Shaping a minibinder against a phosphogluconate dehydrogenase domain protein

The target, a Pseudomonadota protein containing a putative phosphogluconate dehydrogenase NAD-binding C-terminal domain, is represented by this sequence: MLLGGVRANALARALTDWGMDAKVVSDRIGVASAIKMCRSVMIKGLEALVIESYSTARAYGVEDHVLPTLQETFPGIDWSAQGAYFFSRVAQHGQRRAEEMRESAHTVREAGFEPFMAAAIAEKQQWVADQAKAGVLAGVPKGAPWQAYADALLAAGKP

The starting binder has 93 residues: SNLREEYEAELDRIVARIEAATEPDGPGDRAARRFLRKVRRARRRSKRKVAKIAEKYGDDDDPDDRMDAKIDYEIVVLELYLPIILEAQELLN

Here is the predicted structure of the unmutated complex.
């Protein structure tokens, strides 16, 4: 269980420390939110990177060279299966992901960093959501390989 | 058991202790009634927020969405229940 890394032990301590104030409550909420936002940058960032990288590789016809190199460098990930999963998740939930990434960008800025990546991720997620709303992905069946998604997005014809 | 269930159970125990220690029209009755109203409001707000979280993530059995939802549920508990529990500690002392 994550509550800024806090678990039942932290709750028991709070119940014992009878003077706990609103600042401690606010700090714990802030930690839990930060954990979620930092996690979102990585997870939704990988989705956006895969969509951009694989679709570009598909457009040049080089995916059979690119994906094996990813597999060699990161052997603990099934990049073909991960690609299909990431494309399908953004196709289904891209609007929510884009909104979450805008919130994450705010968190990154509050930490003192310009959120170049979080903002770019939000734009990519939004673009896929817009394509889905326009019906571009309607012909892609459930369980389709990543290439089916990429081909549909490329046929929509726009960077 | 998830964290929200644990906090709900703790609130139940606190309410029971307050009700047992307070007589109608006795000392502290007004303060106890005020506190119990806060608890009822927090539970209503919690139910609404939990329903919105469930709607946001739908019925999709996705491990990533489940983790996001779990964190969102935890935030609800911290926002609405933890302050009530802290207040109860002072009231019962």
């Amino acid at each position: 269980m994550l509550l800024g890394g806090v678990r039942a032990n932290a709750l028991a301590r709070a119940l014992t420390d009878w003077g706990m104030d609103a600042k401690v409550v606010s700090d714990r909420i802030g930690v839990a939110s930060a954990i979620k936002m930092c996690r979102s940058v990585m997870i939704k960032g990988l989705e956006a990177l895969v969509i951009e990288s694989y679709s570009t590789a598909r457009a040049y016809g080089v995916e059979d060279h690119v994906l094996p190199t990813l597999q060699e460098t990161f052997p603990g990930i099934d990049w073909s299966a991960q690609g299909a999963y990431f494309f399908s998740r953004v196709a289904q939930h891209g609007q929510r992901r884009a909104e979450e990434m805008r919130e994450s960008a705010h968190t990154v800025r509050e930490a003192g960093f310009e959120p170049f990546m979080a903002a770019a991720i939000a734009e990519k997620q939004q673009w896929v959501a817009d394509q889905a709303k326009a019906g571009v992905l309607a012909g892609v069946p459930k369980g389709a390989p990543w290439q089916a998604y990429a081909d549909a997005l490329l046929a929509a014809g726009k960077p | 058991s998830n964290l929200r269930e644990e906090y709900e159970a703790e609130l139940d125990r606190i309410v029971a202790r307050i009700e047992a220690a307070t007589e109608p029209d006795g000392p502290g009755d007004r303060a106890a009634r005020r506190f119990l109203r806060k608890v009822r409001r927090a539970r209503r707000r919690s139910k609404r927020k939990v329903a919105k979280i469930a709607e946001k993530y739908g019925d999709d059995d996705d491990p990533d969405d489940r983790m996001d939802a779990k964190i969102d549920y935890e935030i609800v508990v911290l926002e609405l229940y933890l302050p009530i529990i802290l207040e109860a500690q002072e009231l019962l002392n």

The starting site has two characters. The target's basic Lys36, Arg39, Lys44, Arg89, Arg96 and Arg97 meet aspartates in the binder's third helix and the loop before it. Further along, that helix lays nonpolar side chains against target Val25, Ile29 and Ala32. Every structure and effect on binding here comes from computation, not experiment. Each candidate makes substitutions in the incumbent, the best binder so far.

The predicted outcome of glutamate 74 to methionine is a loss of binding. The glutamate has no lasting partner, whereas methionine rests on target Ala32, and binder Glu79 reaches target Ile29 as the binder shifts. These added contacts do not explain the loss, and the starting design remains the incumbent.

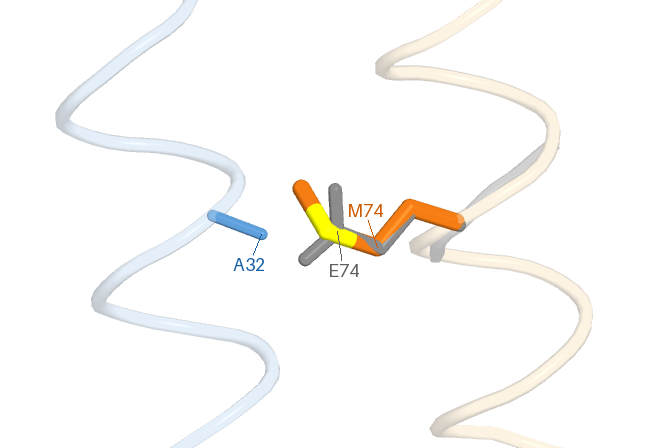
Glutamate 74 to methionine beside target Ala32, with the old side chain gray, the new one orange and the target blue. Only one of the repeated predictions is pictured each time, with dashes for its possible hydrogen bonds; the text goes by what most predictions agree on, which may be fewer bonds.

Changing methionine 67 to glutamate seems to help in the model. Both side chains lie against target Arg39 from early in the third helix. A negative charge plausibly suits this basic neighborhood, although it forms no salt bridge. This candidate becomes the incumbent.

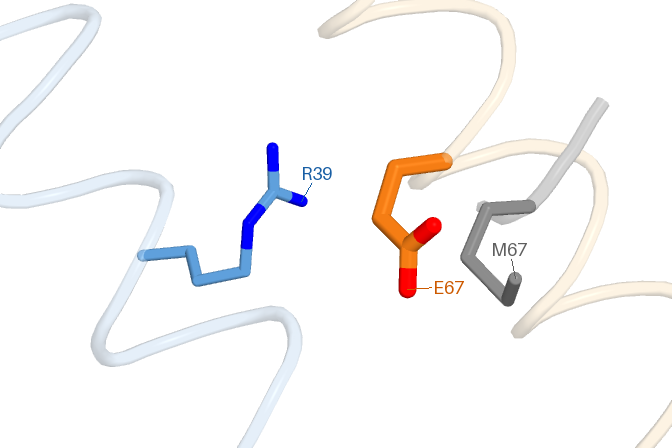
Methionine 67 to glutamate, with target Arg39.

When aspartate 62 to proline is introduced, predicted binding weakens. This loop aspartate hydrogen-bonds to target Tyr85 and forms a salt bridge with target Arg89. Proline can make neither side-chain bond and merely touches Arg89, while binder Asp60 also loses its bridge to that arginine. Asp62 stays.

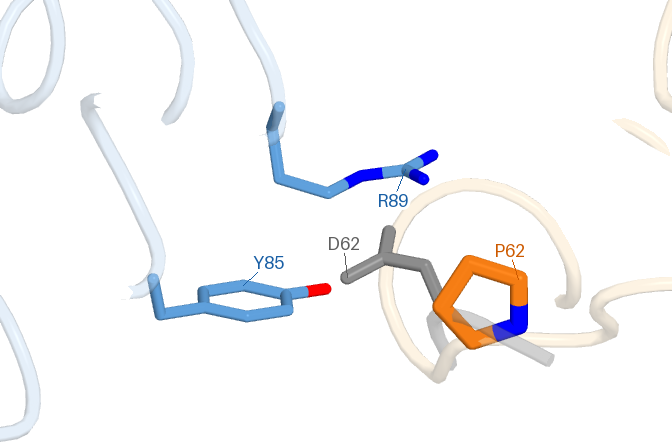
Aspartate 62 to proline, with target Tyr85 and Arg89.

Aspartate 64 to glutamate with leucine 86 to isoleucine is expected to make the binder far less potent. Early in the third helix, the longer acid trades a bridge to target Arg39 for one to Arg97 and approaches target Glu47, which may repel it. Near the other end, Ile86 loses the leucine's contact with target Asp21. Either could be responsible, and neither is kept.

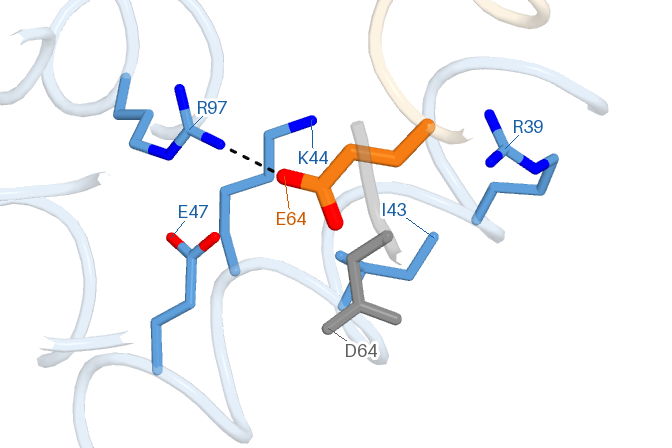
Aspartate 64 to glutamate, with target Arg39, Ile43, Glu47 and Arg97.

After glycine 28 to phenylalanine and aspartate 68 to tyrosine, the modelled interface is far less stable. The loop glycine has no regular target partner, but binder Asp68 bridges target Arg39 and Lys44. Replacing that charge with a bulky ring is a reasonable suspect, though this candidate cannot be placed reliably enough to read its contacts. Both substitutions are dropped.

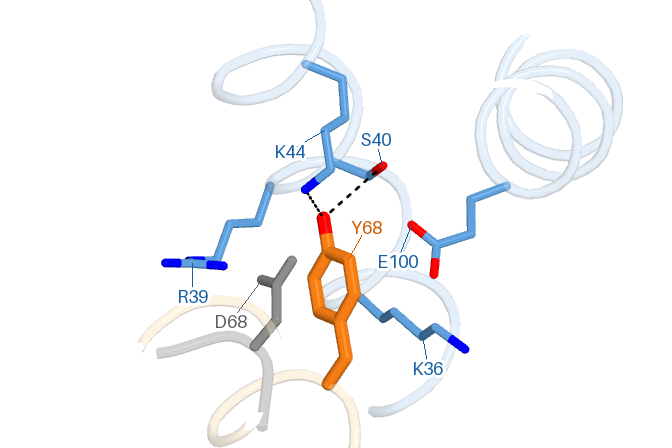
Aspartate 68 to tyrosine, with target Lys36, Arg39, Lys44 and Glu100.

Aspartate 65 to asparagine with leucine 86 to phenylalanine seems to hurt predicted binding greatly. Binder Asp65 bridges target Arg89, Arg96 and Arg97, whereas the similarly shaped but neutral asparagine only hydrogen-bonds to Arg89 and Arg96. Binder Phe86 leaves target Asp21 and just grazes Val24 and Val25. Lost charge is a likely cause, though not isolated, and the incumbent stands.

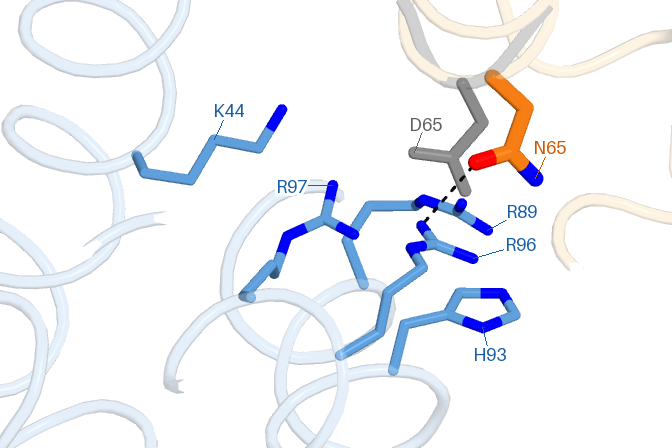
Aspartate 65 to asparagine, with target Arg89, Arg96 and Arg97.

The computed outcome of isoleucine 75 to valine is a loss of binding. Midway along the third helix, isoleucine sits against target Ala32 and Ser33. Valine, one carbon smaller, only brushes target Ile29 and Ala32, suggesting that it underfills the space. It is not retained.

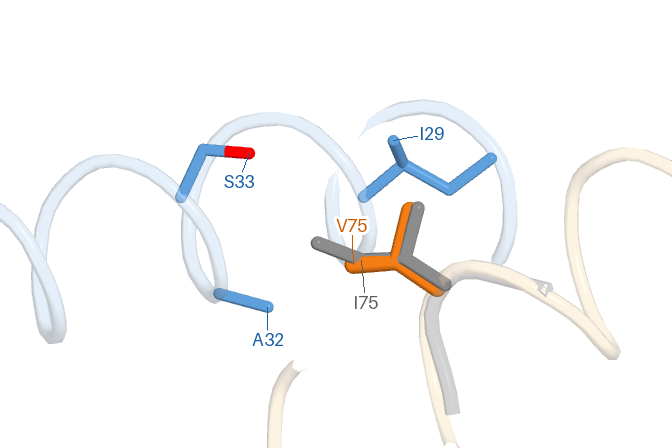
Isoleucine 75 to valine, with target Ile29, Ala32 and Ser33.

Changing aspartate 62 to isoleucine seems to hurt in the model. Isoleucine still leans on target Tyr85 and Arg89, but without the hydrogen bond or salt bridge. Read alongside proline, this suggests that packing alone cannot replace the loop's polar bonds. Asp62 again stays.

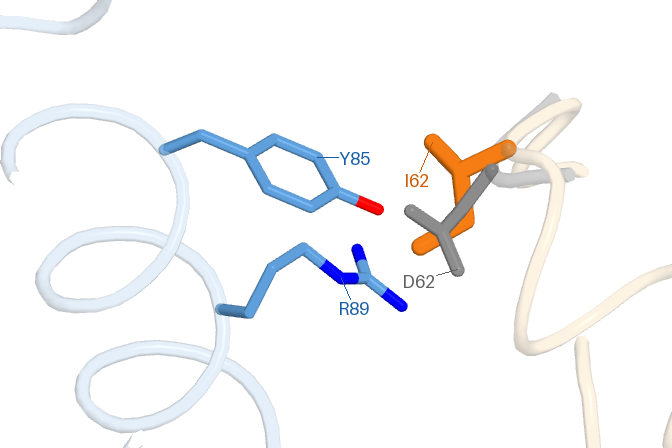
Aspartate 62 to isoleucine, with target Tyr85 and Arg89.

When glutamate 67 to aspartate is introduced, predicted binding weakens. The charge and the contact with target Arg39 persist, but the binder shifts and its Tyr57 loses a hydrogen bond to target Lys36. Since glutamate outperforms both methionine and aspartate, length and charge may both matter. Glu67 is retained.

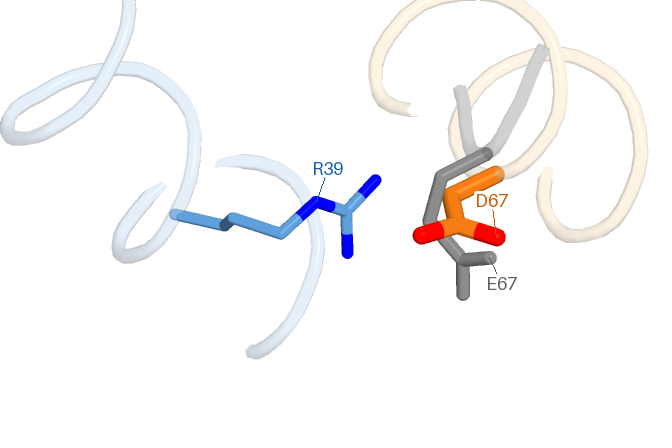
Glutamate 67 to aspartate, with target Arg39.

Isoleucine 75 to leucine with proline 83 to serine is expected to make the binder more potent. Leu75 settles against target Ile29 and Ala32, while Ser83 gives up the proline's contact with target Val25. The binder repositions, bringing its Arg17 and Ile18 onto target Trp18 and its Phe35 onto target Leu11. Leucine may fit better, or removing proline may relax the third helix; the two cannot be separated. Both enter the incumbent.

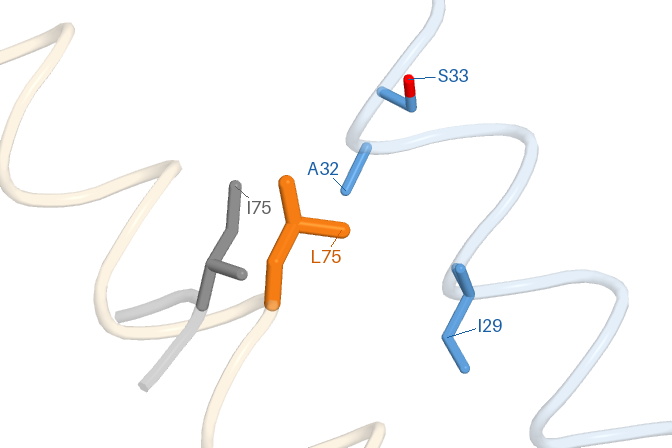
Isoleucine 75 to leucine, with target Ile29, Ala32 and Ser33.

After tyrosine 81 to glutamine, the modelled interface is plausibly more stable. This third-helix position keeps its contact with target Val25 and exchanges Trp18 for Met20. Binder Ala21, Ile84 and Leu91 gain contacts with target Leu11, Met20 and Leu3, respectively, although binder Ala88 leaves Leu11. Removing the ring may let the surrounding nonpolar surfaces settle together. Gln81 is carried forward.

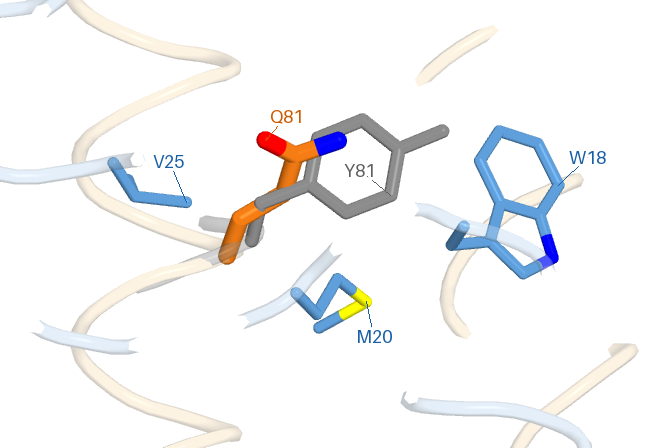
Tyrosine 81 to glutamine, with target Trp18, Met20 and Val25.

Leucine 91 to methionine with leucine 92 to phenylalanine seems not to matter for predicted binding. At the binder's C-terminal end, Met91 loses touch with target Leu3, while Phe92 keeps target Ala8 and swaps Leu11 for Ala12. This end may be tolerant, or the effects may cancel. The incumbent is unchanged.

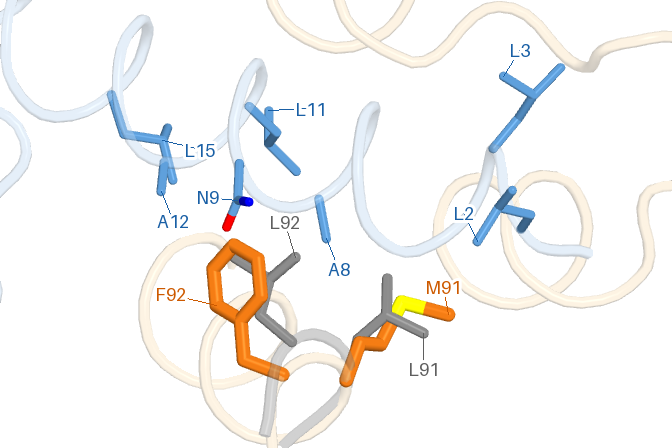
Leucine 91 to methionine and leucine 92 to phenylalanine, with target Leu3, Ala8, Leu11 and Ala12.

The predicted outcome of aspartate 62 to glutamate with leucine 78 to glutamine is a loss of binding. In the loop, Glu62 keeps the hydrogen bond to target Tyr85 but loses the bridge to Arg89 despite its charge. In the third helix, polar Gln78 stays against target Arg28 and Ile29 but leaves Val25. Either loss could matter, and neither substitution is kept.

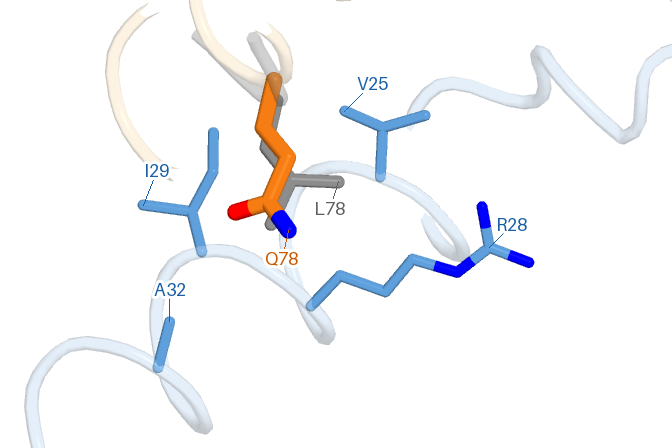
Leucine 78 to glutamine, with target Val25, Arg28 and Ile29.

Changing aspartate 65 to asparagine and isoleucine 85 to lysine seems to hurt severely in the model. Asn65 replaces the arginine salt bridges with a hydrogen bond to target Arg89. Late in the third helix, Lys85 retains the isoleucine's neighbors, adds target Trp18 and hydrogen-bonds to the backbone of target Leu15 and Met20, but it puts a charge on a largely nonpolar patch. Both candidates containing Asn65 fare badly, which implicates it without isolating it. The incumbent stands.

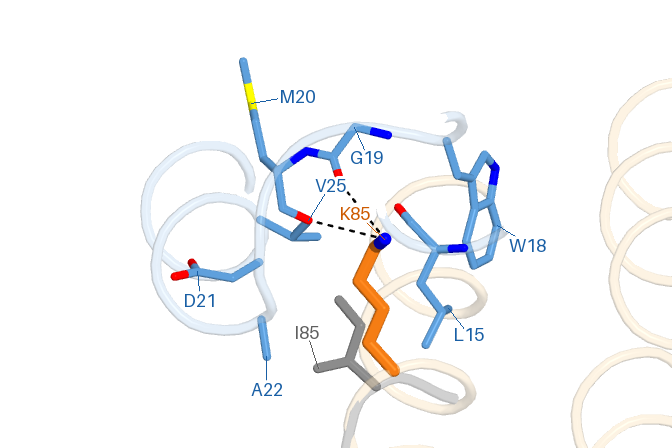
Isoleucine 85 to lysine, with target Leu15, Trp18, Met20, Asp21 and Val25.

When serine 83 to leucine is introduced, predicted binding is essentially unchanged. Neither side chain consistently reaches the target from this helix position, so the extra nonpolar surface probably has nothing to bury against. Ser83 stays.

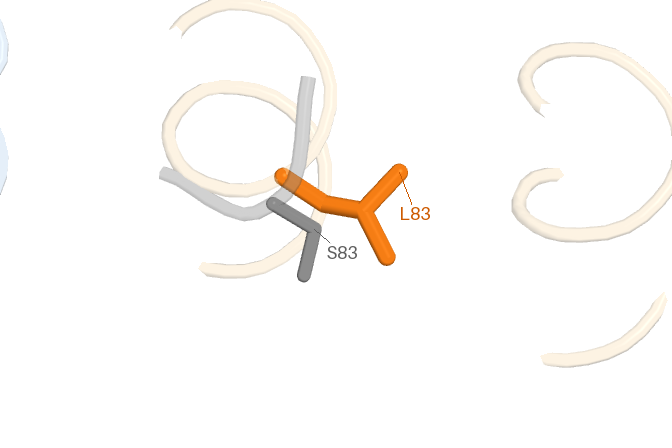
Serine 83 to leucine, with no target residue near enough to draw.

The best design overall carries methionine 67 to glutamate, isoleucine 75 to leucine, tyrosine 81 to glutamine and proline 83 to serine. It is predicted to bind far better than the start, with a confidently modelled interface.

Its sequence is: SNLREEYEAELDRIVARIEAATEPDGPGDRAARRFLRKVRRARRRSKRKVAKIAEKYGDDDDPDDREDAKIDYELVVLELQLSIILEAQELLN

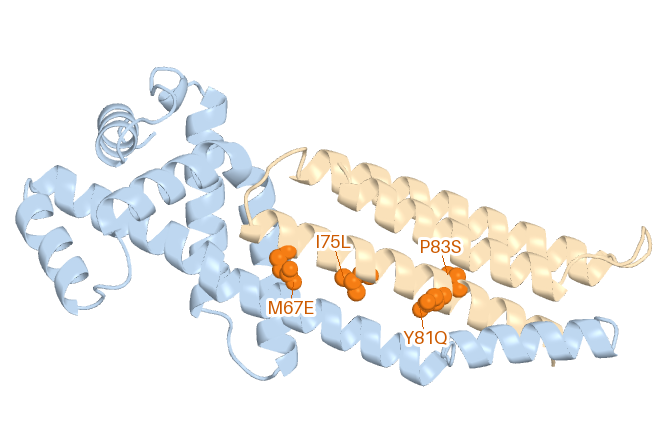
The final complex, with the target pale blue, the binder pale orange and the substituted side chains as orange spheres.

Against the target's basic patch, the predictions favor acids of the appropriate length. Binder Asp62 and Glu67 have support from single substitutions. Binder Asp64, Asp65 and Asp68 supply salt bridges and look worth preserving, although each is changed only alongside another position. Avoid neutralizing these acids or treating aspartate and glutamate as interchangeable.

Against the nonpolar surface from target Met20 to Ala32, the predictions favor a full-sized aliphatic side chain at binder position 75 over valine, and glutamine over tyrosine at 81. Leu75 is favored together with replacing Pro83, where serine and leucine serve about equally. More tentatively, binder positions 78 and 85 are best left aliphatic, avoiding polar or charged replacements.